# Substitutions in a minibinder modelled against CbpM

The binder covered a largely helical surface of the chaperone modulatory protein CbpM from Rhodospirillales. This surface comprised a stretch of aliphatic side chains, a short loop between helices, and flanking charged residues.

Target sequence: MDFEDVLAELDIGASELHSWIDQNWVLPTRQQDSIVFDDADVARVRLIAELRSDMGVNDDAIPVVLRLLDQIYSLRRALSDLNEAISGLPEEVQDQLREKLGSRDDDADEDGDED

Starting binder, 94 residues: FFEEFIREFEEFGFFEDVSLLLAYIQLFIELFEEIAEHIKDPELRRRFKEIIKAFKKALKRNDKDPEKIHEAFREFLEEILFAYRVHKAEKRRQ

All structures and effects on binding were computed, not measured. Each trial modified the incumbent, the best design up to that point, and was compared with it. Substitutions always refer to the binder.

## Trial 1: F1R/H38L

Binder F1 lay against target R46 and L47, with its backbone hydrogen-bonded to E50. Binder H38 touched target A61 and shared a backbone hydrogen bond with N58. Carrying F1R/H38L, the binder was predicted to interact far more weakly than the incumbent. No reliable pose emerged, and neither substitution could be blamed individually.

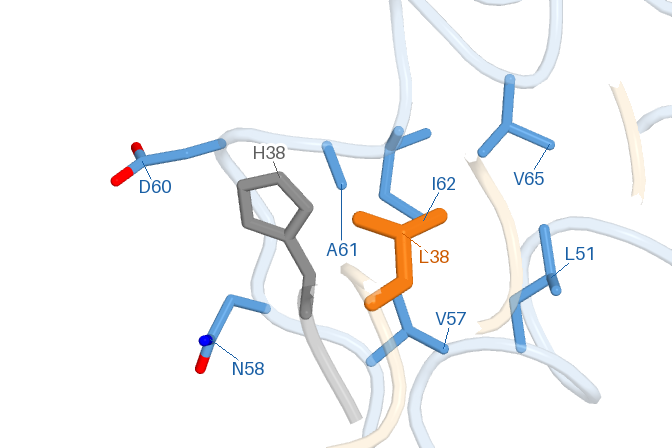
H38L, laid onto the earlier pose, is shown near target V57, N58 and A61, with the old side chain gray, the new one orange and target residues blue. Here and below, any dashes link polar atoms that lie close in one sampled model; only those that persist from model to model count as bonds in the text.

## Trial 2: L27V

Binder L27, in helix 2, contacted target Q71, I72 and L75. On assessment, L27V performed like the incumbent in the model and was not kept. Valine lost Q71 but retained I72 and L75, suggesting that the hydrophobic contacts were the ones that mattered.

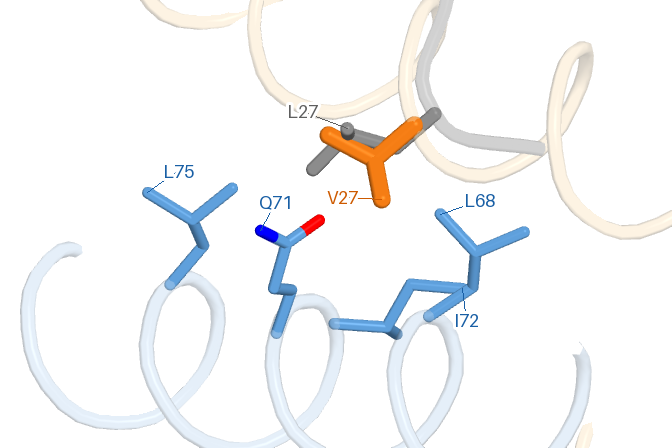
L27V is shown with target L68, Q71, I72 and L75.

## Trial 3: K40R/K91M

Binder K40 rested on target G56 and bonded to it backbone to backbone, while binder K91 hydrogen-bonded to the backbone of target S53. The K40R/K91M mutant looked neutral in the prediction and was set aside. Arginine preserved the G56 contacts, as expected of a main-chain interaction, and methionine traded the S53 bond for packing on target D54.

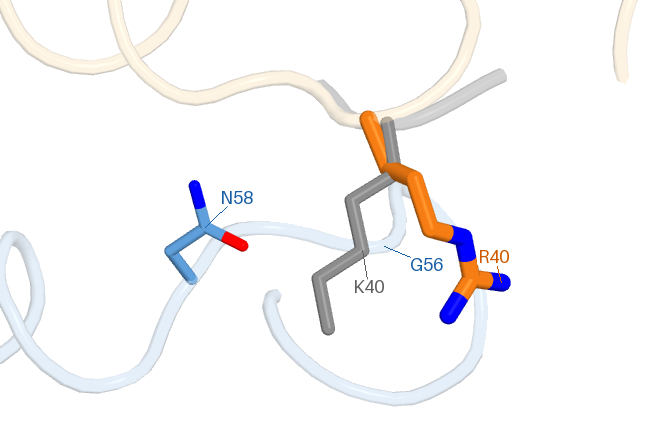
K40R is shown with target G56 and N58.

## Trial 4: E8N

Binder E8, in helix 1, packed against target R76 and formed a salt bridge with it. For E8N, predicted affinity stayed level, and the incumbent stood. Asparagine still touched R76, and its backbone hydrogen-bonded to it, which may have offset the lost charge pair.

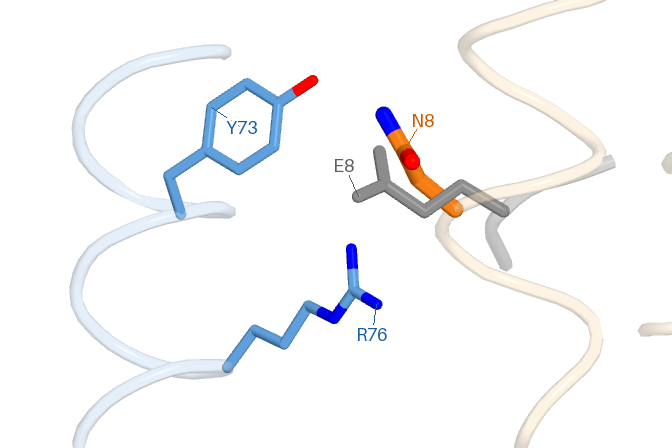
E8N is shown with target Y73 and R76.

## Trial 5: F2V/H38M

Binder F2 contacted target M55 and hydrogen-bonded through its backbone to E50; binder H38 adjoined target N58 and A61. With F2V/H38M, the modelled interaction was far weaker than the incumbent's. The binder could not be placed with confidence. Removing the phenyl ring, putting a nonpolar residue beside N58, or both could have been responsible.

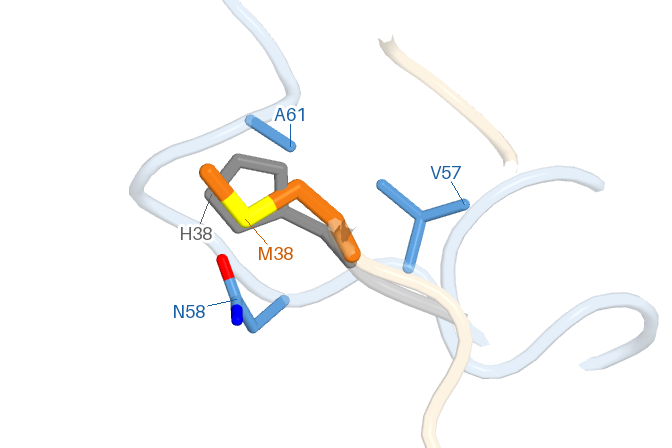
H38M is shown with target V57, N58 and A61.

## Trial 6: E67K

Binder E67, in helix 4, had no persistent target contact. The E67K binder was computed to perform like the incumbent and was not retained. Lysine made no steady contact either, which probably explained why the charge reversal mattered little.

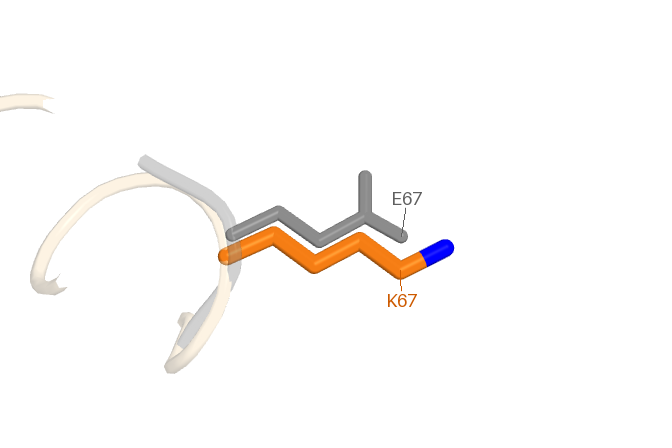
E67K is shown with no target residue close enough to be drawn.

## Trial 7: F12D/Y84F

Binder loop residue F12 covered target R76 and L79. Binder Y84 packed on target D54 and M55 and hydrogen-bonded to D54. F12D/Y84F appeared to make little difference to predicted binding and was not adopted. Aspartate exchanged packing for a salt bridge with R76, and phenylalanine kept the packing at position 84, implying that the hydroxyl was dispensable in this pairing.

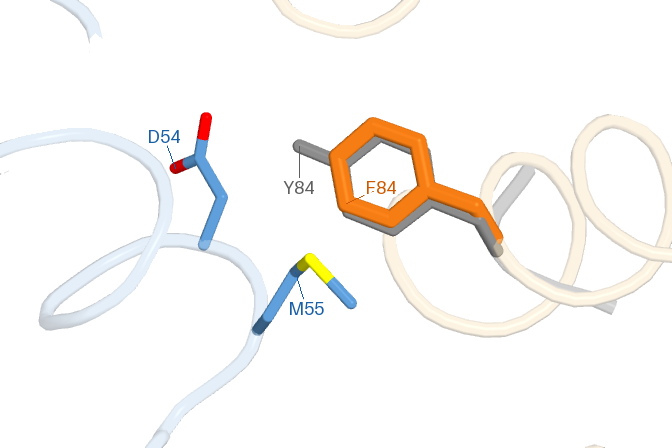
Y84F is shown with target D54 and M55.

## Trial 8: F2N/E34G

Binder F2 sat on target M55, and binder E34, in helix 2, lay along target V64 and V65. For F2N/E34G, predicted affinity fell, and no dependable pose was obtained. Asparagine removed a hydrophobic ring, while glycine removed a packing side chain and may have loosened the helix; their effects were not separated.

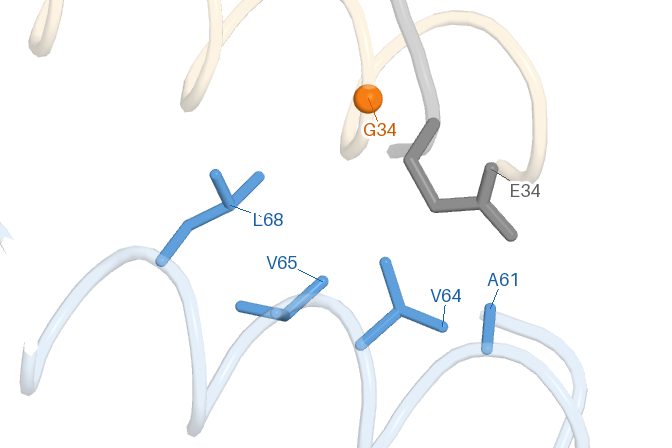
E34G is shown with target A61, V64, V65 and L68.

## Trial 9: H38N

Binder H38, at the end of helix 2, touched target A61 and paired with the N58 backbone. Carrying H38N, the binder formed a stronger predicted interaction and became the incumbent. Asparagine kept both contacts, and its backbone made a further hydrogen bond to N58. A small polar residue may suit this helix end, consistent with the poorer leucine and methionine variants, although those carried second substitutions.

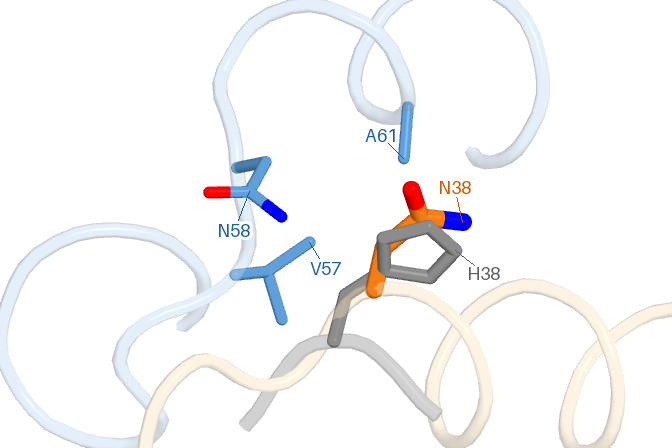
H38N is shown with target V57, N58 and A61.

## Trial 10: F1S/E8D

In the incumbent, binder F1 contacted target L47 and E50, and binder E8 hydrogen-bonded to target Y73 and, through its backbone, R76. F1S/E8D outperformed the incumbent in the model, and both substitutions were carried forward. Serine touched target R46, while binder F2 took over the packing on L47. Aspartate kept the Y73 bond and formed a salt bridge with R76. Either rearrangement could have supplied the gain.

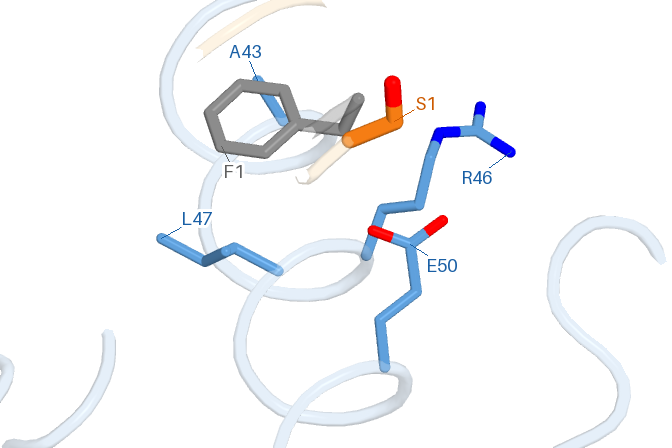
F1S is shown with target A43, R46, L47 and E50.

## Trial 11: E34P/L44Q

Binder E34 packed on target V64 and V65, and binder L44, in helix 3, on target M55. The E34P/L44Q mutant looked like a large step backward in predicted binding. Proline only grazed target L68, glutamine made no lasting contact, and binder F2 lost target L47. Proline probably distorted helix 2, as glycine may have weakened it earlier, but the lost leucine could also have contributed.

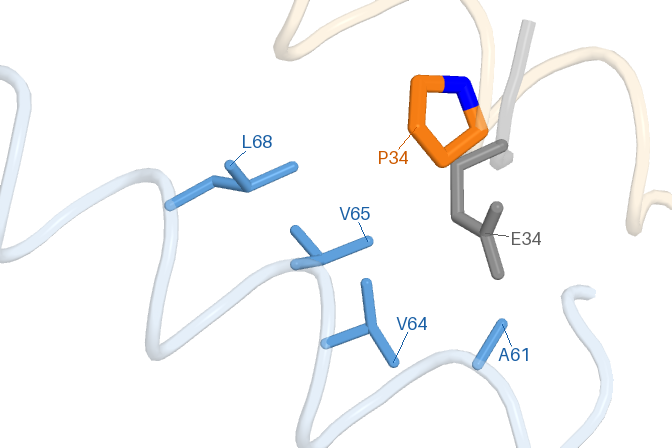
E34P is shown with target A61, V64, V65 and L68.

## Trial 12: E10M/I39V

Binder E10 had no steady target contact, and binder I39 only brushed target M55, G56 and V57. For E10M/I39V, predicted affinity rose, and the variant became the incumbent. Contacts at these two positions were unchanged and did not explain the gain. Elsewhere, binder F5 reached target L47 and binder F15 reached target N83, so the effect may have been indirect.

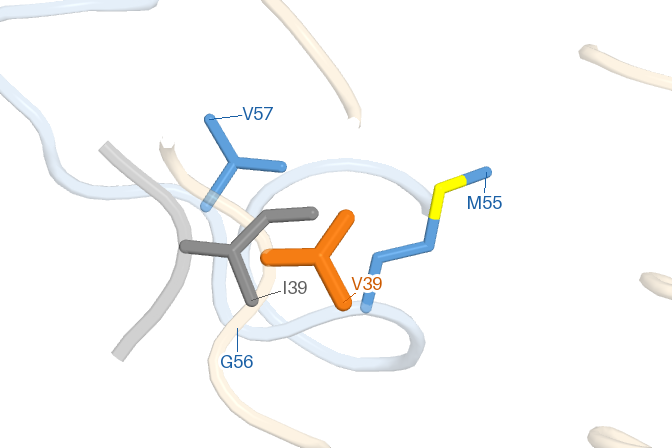
I39V is shown with target M55, G56 and V57.

## Trial 13: L31Q/Y84D

Binder L31 nestled among target V65, L68 and I72, while binder Y84 lay on target D54 and M55. With L31Q/Y84D, the predicted interaction was far weaker, and no credible pose remained. Glutamine would put a polar amide into an aliphatic patch, and aspartate would replace a ring with a negative charge beside D54. Either could account for the loss.

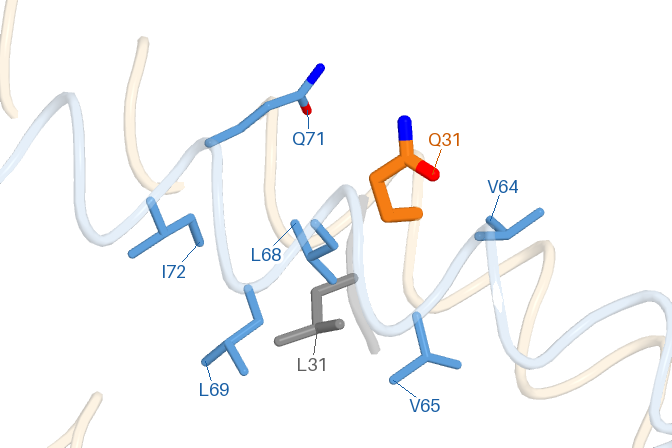
L31Q is shown with target V65, L68, L69 and I72.

## Trial 14: F5Y/D17S

Binder F5 contacted target A43, L47, L69 and Y73. Binder D17 touched target L101 and sat near the like-charged D105. F5Y/D17S was computed to outperform the incumbent and replaced it. Tyrosine kept the ring's contacts and added target R44, while serine hydrogen-bonded to the L101 backbone. Binder F14 displaced F15 on target L79 and N83. Wider packing and relief of charge repulsion were both plausible causes.

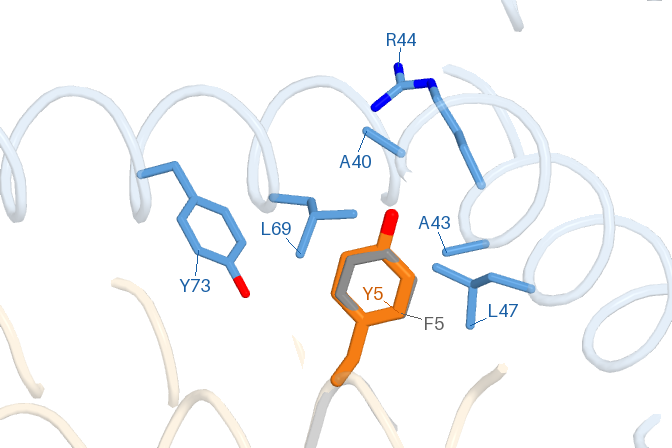
F5Y is shown with target A43, R44, L47, L69 and Y73.

## Trial 15: Y5L/E16L

Binder Y5 spanned target A43, R44, L47, L69 and Y73. Binder E16 packed on target I86 and R98 and formed a salt bridge with R98. Y5L/E16L appeared to be a setback for predicted binding and was discarded. L5 no longer reached A43 or R44, and L16 shifted to target L79, L82, N83 and L101. The new packing apparently did not compensate for losing the ring and the salt bridge together.

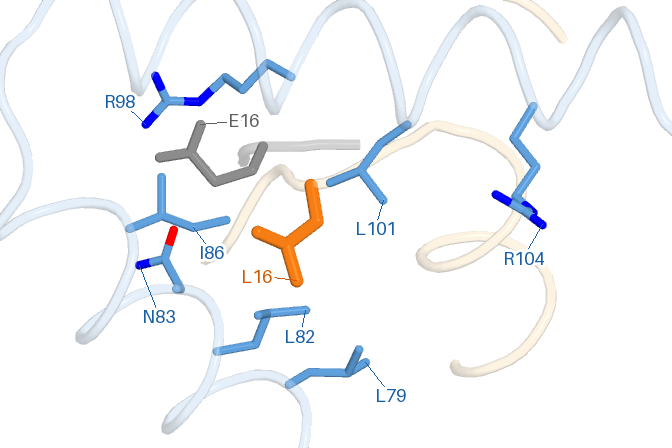
E16L is shown with target L79, L82, N83, I86, R98 and L101.

## Trial 16: F15H/I35V

Binder F15 no longer had a stable target contact, and binder I35 touched target L51 and V65. For F15H/I35V, computed affinity stayed level, leaving the incumbent in place. Histidine also stayed clear of the target, and valine kept V65 but lost L51, suggesting some latitude in size at position 35.

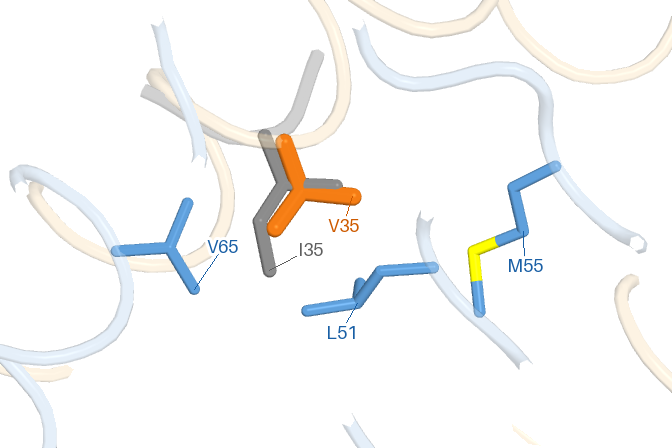
I35V is shown with target L51, M55 and V65.

## Trial 17: Y5E/L27T

Binder Y5 filled the site around target L47, L69 and Y73, and binder L27 met target Q71, I72 and L75. Carrying Y5E/L27T, the binder was predicted to interact more weakly than the incumbent. Glutamate retained only Y73, to which it hydrogen-bonded, and threonine lost L75. Both substitutions placed polar groups against hydrophobic surface, the likely reason for the decline.

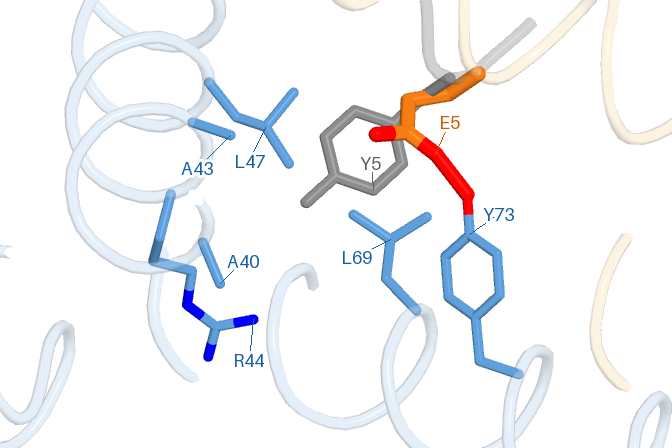
Y5E is shown with target A43, R44, L47, L69 and Y73.

## The resulting design

The best design came from trial 14 and carried F1S/F5Y/E8D/E10M/D17S/H38N/I39V. Its predicted binding was far better than that of the starting binder, and its interface was modelled with confidence.

Final binder: SFEEYIRDFMEFGFFESVSLLLAYIQLFIELFEEIAENVKDPELRRRFKEIIKAFKKALKRNDKDPEKIHEAFREFLEEILFAYRVHKAEKRRQ

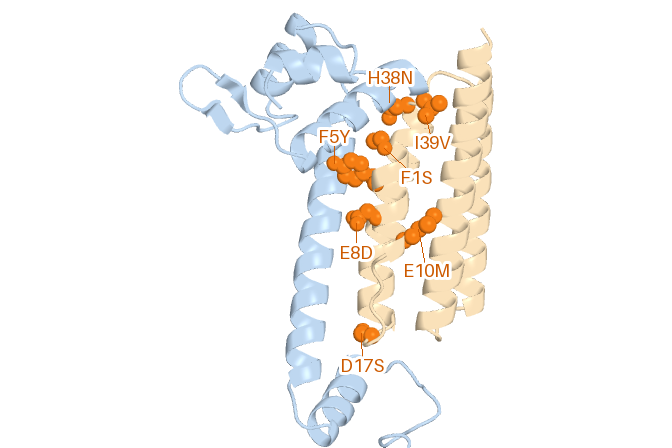
The final complex is shown with the target pale blue, the binder pale orange and side chains that differ from the start as orange spheres.

## What the predictions favored on this target

The predictions favored hydrophobic cover of target L47, M55, V65, L68, L69, I72, L75 and L79. Binder F2, Y5, F9, F12, F14, Y24, L27, F28, L31, I35 and Y84 supplied most of it. The better designs kept aromatic rings at binder positions 2, 5 and 84 and leucine at 31, while valine sufficed at 27 or 35.

Around this core, the favored binder residues were a small polar asparagine at 38 beside the target loop, serine at 1, and an uncharged serine at 17 near target D105. Acidic residues at binder positions 8 and 16 paired with target R76 and R98, although the charge at 8 was not essential.

Disfavored variants had glycine or proline at binder position 34, leucine or methionine at 38, smaller residues at 2 or 5, glutamine at 31 or 44, or aspartate beside target D54. Each of these came with a second substitution, so the predictions argued against the pairs more firmly than against any single residue.